Editing a minibinder against an immunoglobulin I-set domain-containing protein

The target was an immunoglobulin I-set domain-containing protein from Strongyloidea.

Target sequence: MPAPVIYGEPKIRSTENGSVFLEVVVTGADPTKTKWMLQGKELEQNECYIFSHSDEGGNRKKLTCEIKDFDKPLAGEYKAVFYSADGENSATFNVTAGSKVFSIA

Starting binder: MSEERRERILEEIEEIFKRVGREASALEVLEEIARELAERNGRNMSVDSELIRDGGKTYLILKVRAGGKIYFFNFELERSRDSVRLILRGVVEV

A model of the two together, with the target as the first chain:
Amino acid sequence: MPAPVIYGEPKIRSTENGSVFLEVVVTGADPTKTKWMLQGKELEQNECYIFSHSDEGGNRKKLTCEIKDFDKPLAGEYKAVFYSADGENSATFNVTAGSKVFSIA
Amino acid sequence: MSEERRERILEEIEEIFKRVGREASALEVLEEIARELAERNGRNMSVDSELIRDGGKTYLILKVRAGGKIYFFNFELERSRDSVRLILRGVVEV
């Protein structure tokens, strides 16, 4: 099995609860083997990070990392690493924490 | 690098936001920022936007494609009696 391939472009989505989702659709990956990294360290699922995946049809899988409470996220290089039997690939998301407020008085 | 472009885009967003005026609706703010960003930068930039309302909070999402990168600016728009604030919550680049 060749290395997984990114389908389309990685995406970011906000939800009504203040979470931000880092999303990438891949073909040819075993989604159960996906790792999410921050600055080279593997993240574990916890109150701050929820990992999930869904079937998109046609051998496509959507891989998702939800960052809870995206008011002051840990800044840095987030990376999804995904695998086939014979290869790997990755998608990189650079996150910068917000520090600006623009005002009209 | 990409940091310089991100900051330049944020400066333009601030300039546009401040011209819109404090009586503009959240949708008018978002639409004017998206329109002016695209207009000022021509074919070098494309802008998509989304307004999300939830639980009394309003979020303005700007997806900016420029310089071979995609930037997602996640803002909260906060309106009080004395001011309107556009609060940057974070930026994600791909």

All structures and binding effects here were computed, not measured, and may be mistaken.

The first design combined I70L, N74D, R85I and L88Q. Binder I70, R85 and L88 had rested on target E9, V101 and G98/K100 respectively, while N74 grazed target S14, V20 and F70. The edits were expected to lower affinity, so the starting binder remained the baseline, the best design so far. Q88 added hydrogen bonds to the target backbone, but binder L10 lost target K100 and F75 lost target F102. Lost packing may have outweighed the polar gains.

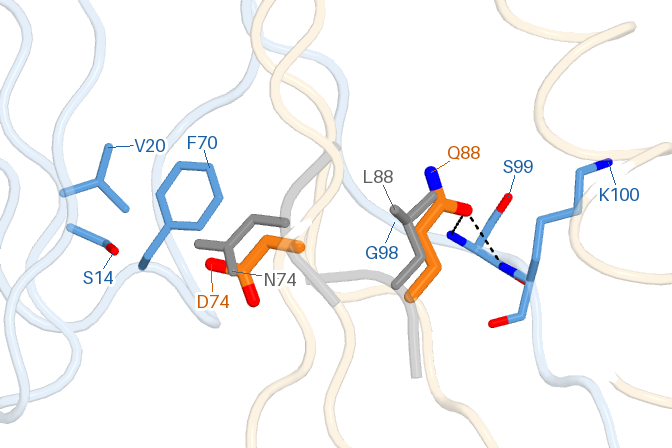
L88Q and N74D near target S14, F70, S99 and K100, with old side chains gray, new ones orange and target residues blue. Only one of the repeated predictions is pictured each time, with dashes for its possible hydrogen bonds; the description keeps to bonds found in a majority of the models.

R81P changed a loop residue with no steady target contact. It probably left the binder binding about as tightly, and was not kept. Proline made no steady contact either.

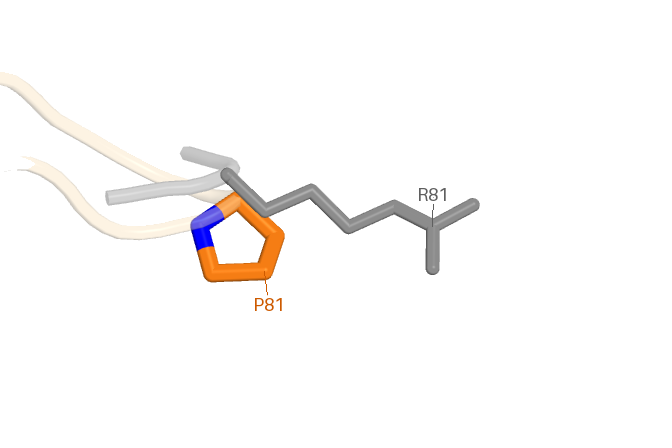
R81P, with no target residue close enough to draw.

I61M replaced a second-strand residue that brushed target S14. In silico, it lowered affinity and was dropped. Methionine reached target I12, a gain that did not explain the result.

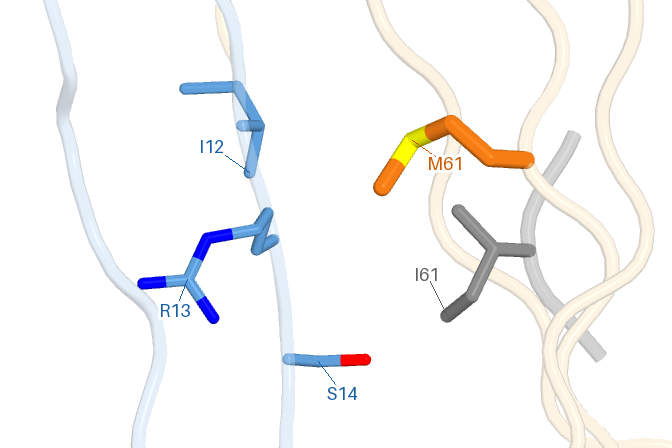
I61M beside target I12, R13 and S14.

Next came Y59F, L62I, V84L and G90L. Y59 and L62 had no steady target contacts; in the fourth strand, V84 paired with the backbone of target I104 and G90 skimmed target F70 and T96–G98. With these edits, the complex was predicted to be more stable, and the design became the baseline. F59 lay against target T15 and E16, L84 against target I104, and L90 against target V20. Added hydrophobic packing plausibly helped, though no edit was isolated.

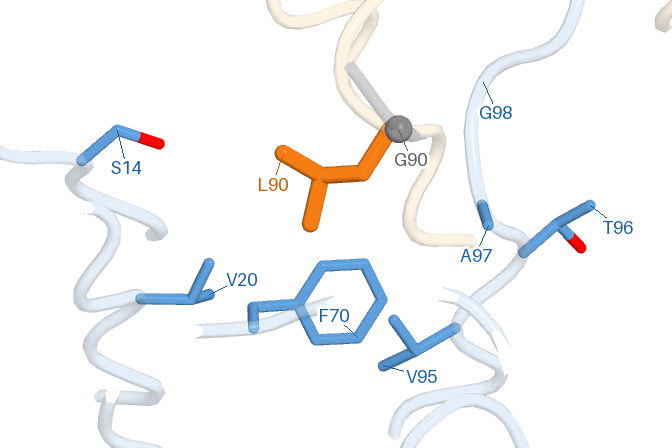
G90L among target S14, V20, F70 and V95–G98.

G56S altered a loop glycine that grazed target E16. Relative to the baseline, it strengthened the modelled association and was carried forward. Serine hydrogen-bonded to target E16 through both backbone and side chain, probably anchoring the loop.

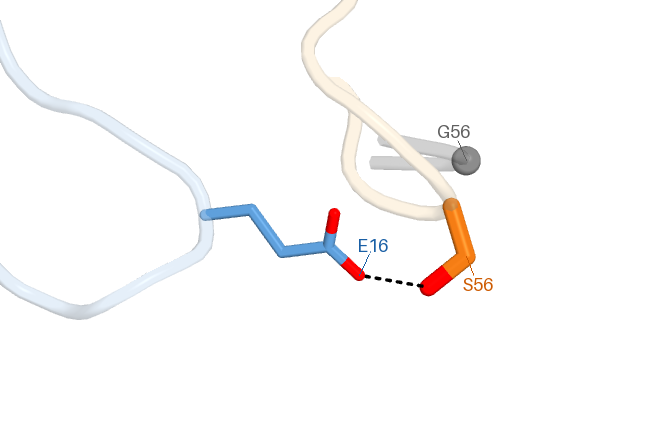
G56S beside target E16.

A26H and A66K changed second-helix and second-strand residues without steady target contacts. Carrying both, the binder formed a stronger predicted interaction and became the baseline. Neither new residue engaged the target, so direct contacts offered no explanation.

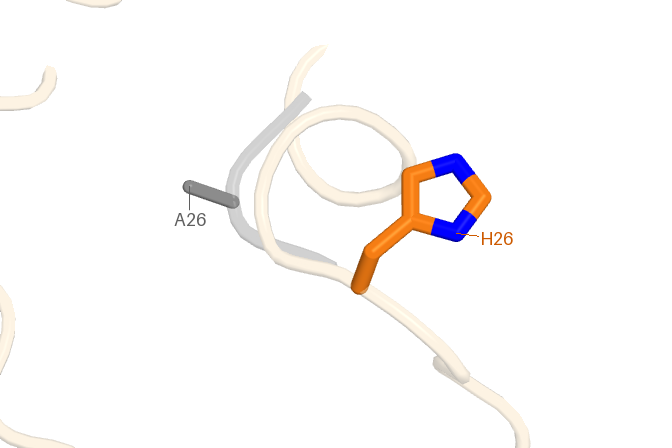
A26H, with the old binder laid onto the new pose and no target residue nearby.

E7A, L10F, F72W and I87P followed. E7 had formed a salt bridge with target K100, while L10, F72 and I87 touched target K100/F102, I12 and V101 respectively. The set was expected to lower affinity greatly and was discarded. The complex could not be modelled reliably. Proline may have distorted the binder's pairing strand, but the other edits could share the blame.

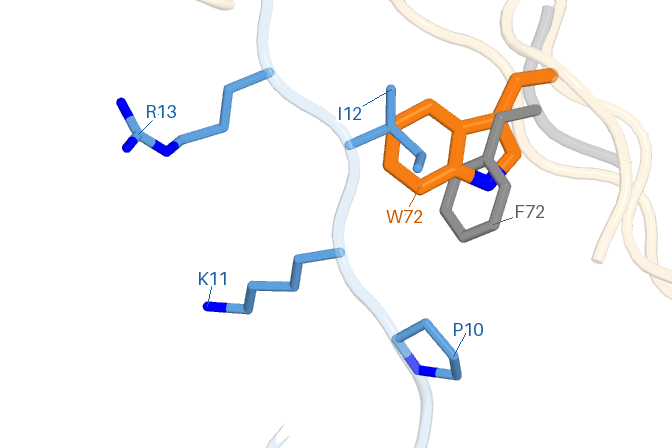
F72W laid onto the earlier design's pose, near target P10–R13.

Another design made D54S, S56G, G68N and V94I. D54 and S56 had hydrogen-bonded to target E16, V94 rested on target P10 and F93, and G68 had no steady partner. These edits probably left the binder binding far less tightly, and were rejected. S54 kept its bond and I94 its packing, but G56 lost its bond. Undoing the earlier serine gain likely contributed.

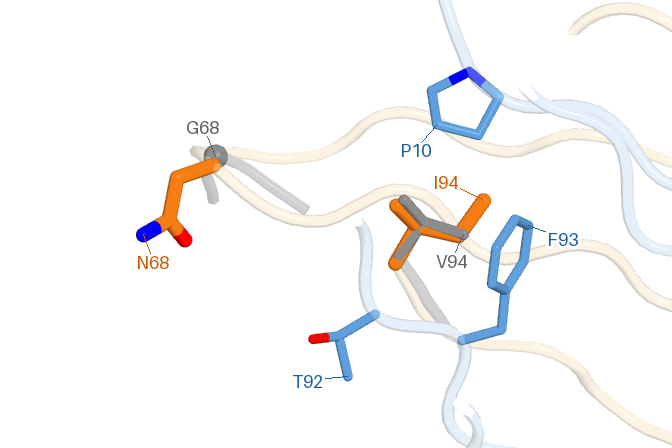
V94I and G68N, with target P10, T92 and F93.

L10Y and S56Y replaced the first-helix leucine on target K100 and F102 and the serine bonded to target E16. In silico, affinity hardly changed, and the baseline stood. Y10 retained only target K100, and Y56 merely brushed target E16. Those lost contacts were apparently dispensable here, or the edits offset each other.

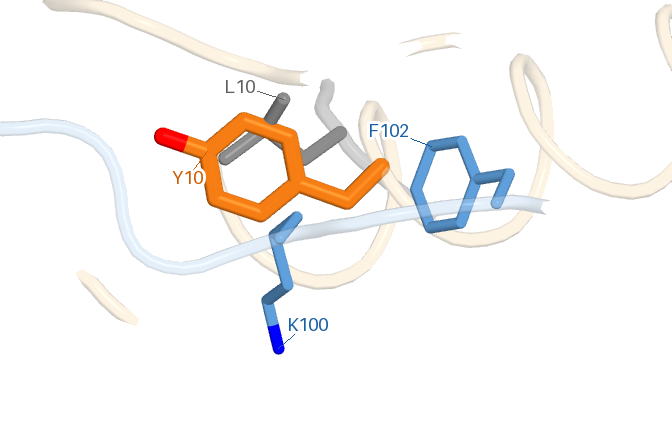
L10Y beside target K100 and F102.

L10W, L84W, L90Y and V94H put rings at positions contacting target K100/F102, I104, V20/F70 and P10/F93 respectively. With them, the complex was predicted to be less stable, and none was kept. Y90 gained packing and hydrogen bonds to target R13 and S14, but binder W10 and F75 lacked their former hold on target F102. Extra bulk may have improved one patch at another's expense.

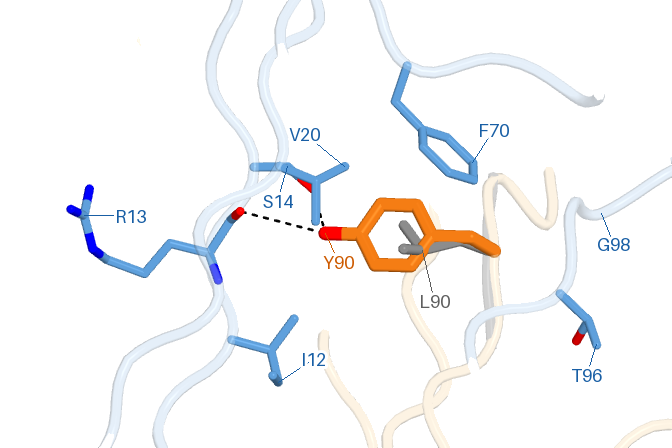
L90Y among target I12, R13, S14, V20 and F70.

L84N changed a residue whose backbone paired with target I104. Relative to the baseline, it sharply weakened the computed association and was dropped. No dependable bound arrangement emerged. Valine, leucine and tryptophan had all preserved the pairing, suggesting that a hydrophobic side chain helped seat this strand.

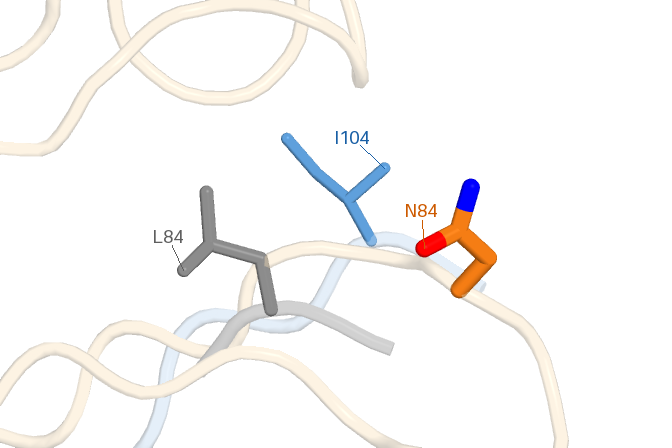
L84N laid onto the earlier design's pose, beside target I104.

I87V shortened a side chain lying on target V101. Carrying it, the binder formed a predicted interaction that roughly matched the baseline's, so isoleucine stayed. Valine, also branched and suited to strands, kept the contact.

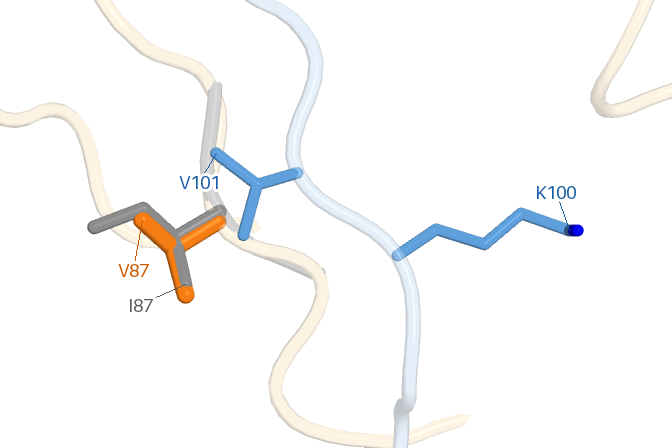
I87V beside target K100 and V101.

F59I and L88M changed residues lying against target S14/T15 and G98/K100 respectively. The pair was expected to lower affinity and was set aside. M88 preserved its contacts, whereas I59 lost touch with the target and binder D54 lost target T15 and E16. The missing ring seemed the likelier cause, though it was not tested alone.

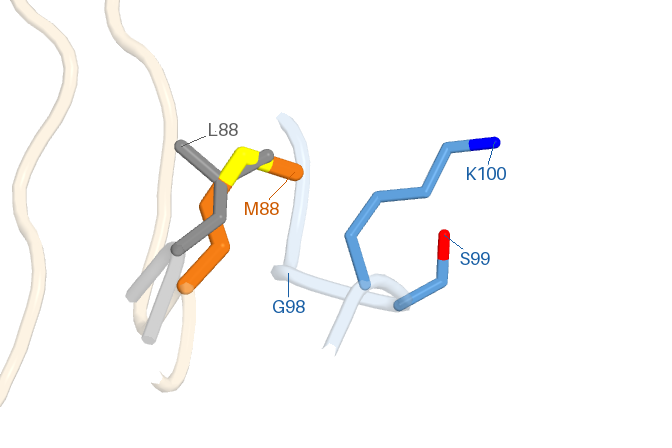
L88M beside target G98, S99 and K100.

R22G, S56D, R85Y and L88I came together. R22 had grazed target I104, S56 bonded to target E16, and R85 and L88 lay along target V101/S103 and G98/K100. The edits probably left the binder binding much less tightly, and were discarded. D56 kept the backbone bond but put negative charge beside target E16, while binder L10 and F75 lost target F102. Repulsion and looser packing may both have mattered.

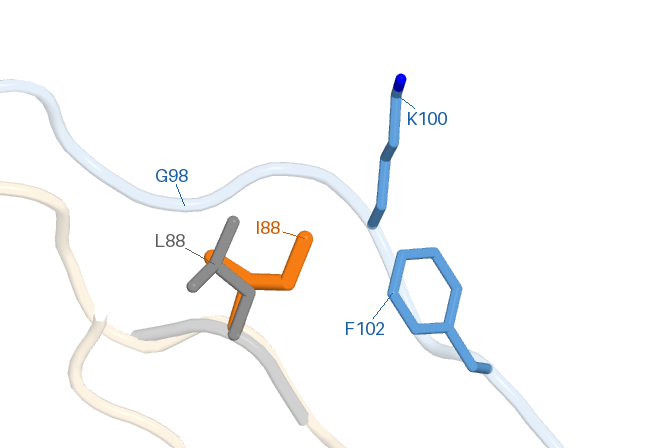
L88I beside target G98, K100 and F102.

The next design made L10V, E14V, S56R and D82V. L10 and E14 had both touched target F102, S56 bonded to target E16, and D82 skimmed target I104 and A105. In silico, affinity fell, so the baseline held. R56 kept the backbone bond, but V10 scarcely reached target F102 and binder E7 lost its salt bridge. Shorter side chains may have loosened the helix's grip.

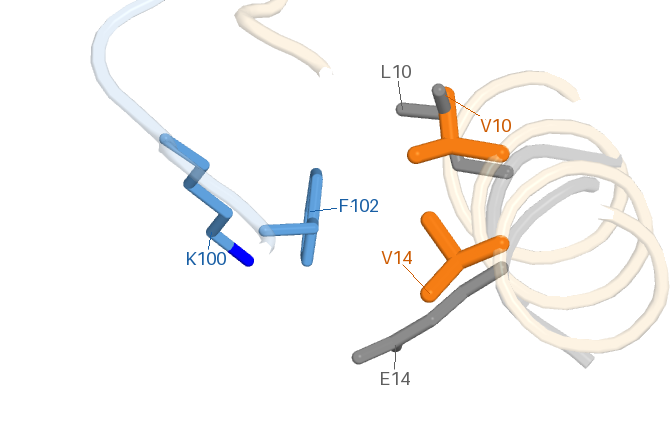
L10V and E14V beside target K100 and F102.

E14L, R22Y, R65I and F72W were then combined. E14 and F72 had rested on target F102 and I12, R22 grazed target I104, and R65 formed a salt bridge with target E9. With these edits, the complex was predicted to be far less stable, and they were rejected. Y22 and W72 added contacts, but I65 could not pair with the acid, and binder L10 and F75 lost target F102. Those losses plausibly dominated.

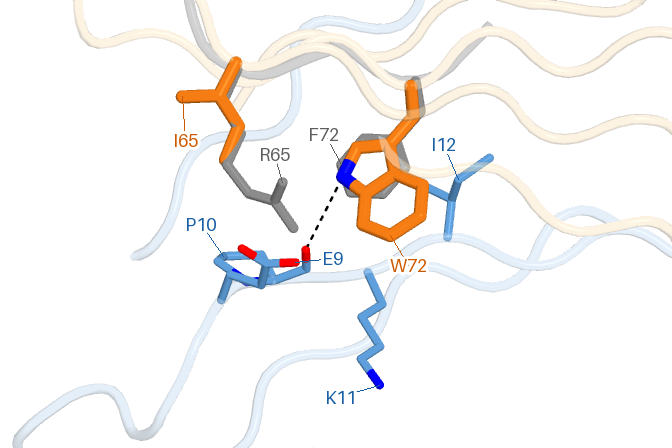
F72W and R65I beside target E9–I12.

V29L, L60G, S83E and R89L came next. V29 and L60 had no steady target contacts, S83 brushed target I104 and A105, and R89 paired with the backbone of target G98. Relative to the baseline, the set strengthened the predicted association, and all four were carried forward. L89 kept the pairing, E83 hydrogen-bonded to target S103, and binder N74 gained a bond to the backbone of target I12. No single edit could take the credit.

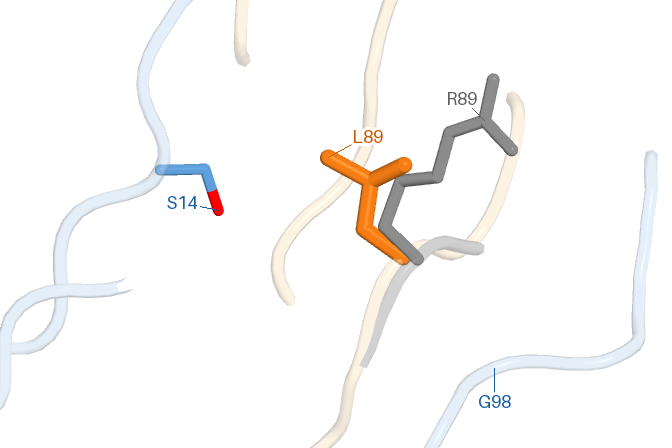
R89L with target S14 and G98.

E83V replaced the glutamate bonded to target S103. Carrying it, the binder formed a modelled interaction about equal to the baseline's, and glutamate stayed. The bonds to target S103 and I12 both disappeared, suggesting that neither was essential to the preceding gain.

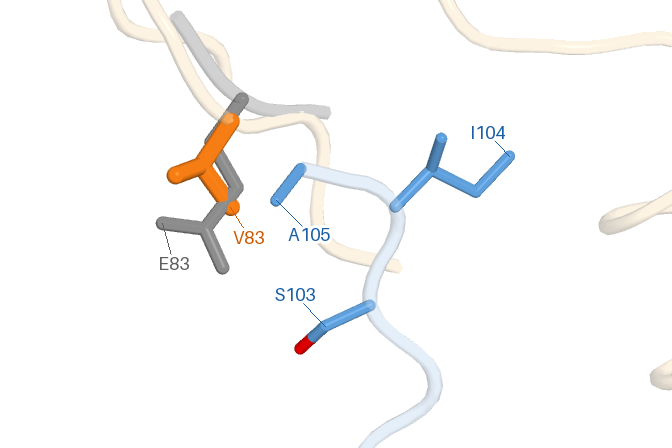
E83V beside target S103, I104 and A105.

R6S, F72W, N74Y and D82M were made together. R6 and D82 had only grazed the target, F72 lay on target I12, and N74 hydrogen-bonded to target I12 and S14. The edits were expected to lower affinity greatly and were not kept. Y74 traded those bonds for packing and a bond to the backbone of target S14, while binder F59 lost target S14 and L90 lost target F70. Two larger rings may have crowded the third strand.

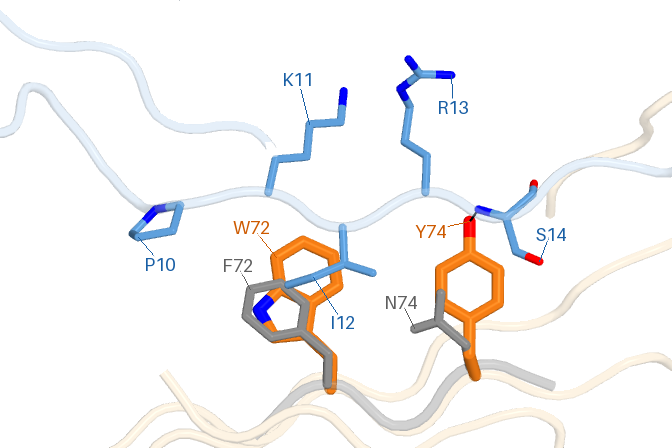
N74Y and F72W beside target P10–S14.

The best design overall carried A26H, V29L, G56S, Y59F, L60G, L62I, A66K, S83E, V84L, R89L and G90L, and was predicted to bind far better than the starting binder.

Final binder: MSEERRERILEEIEEIFKRVGREASHLELLEEIARELAERNGRNMSVDSELIRDGSKTFGIIKVRKGGKIYFFNFELERSRDELRLILLLVVEV

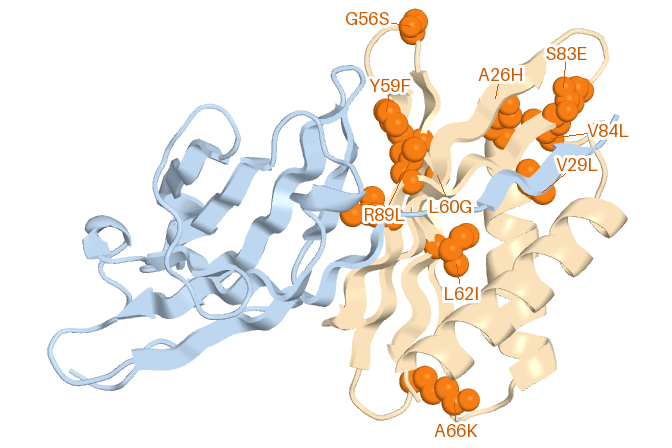
The final complex, with the target pale blue, the binder pale orange and side chains that differ from the start as orange spheres.

The predictions favored a binder whose fourth strand paired backbone to backbone with target N94–I104. That strand suited hydrophobic side chains of moderate size: leucine at 84, 88 and 90, and isoleucine or valine at 87. Binder L10, F17, F75 and L86 surrounded target F102. Elsewhere, the favored design placed aromatic F59 on target S14–E16, small polar S56 and N74 within hydrogen-bonding reach of target E16 and S14, and charged E7 and R65 opposite target K100 and E9.

The predictions argued most directly against asparagine at binder position 84 and, less strongly, methionine at 61. Combined edits also cast suspicion on proline in the pairing strand, an acid at 56, losing the ring at 59 or the charge at 65, and larger rings at 72 and 74. New contacts often failed to improve predicted binding when existing ones were lost along the way.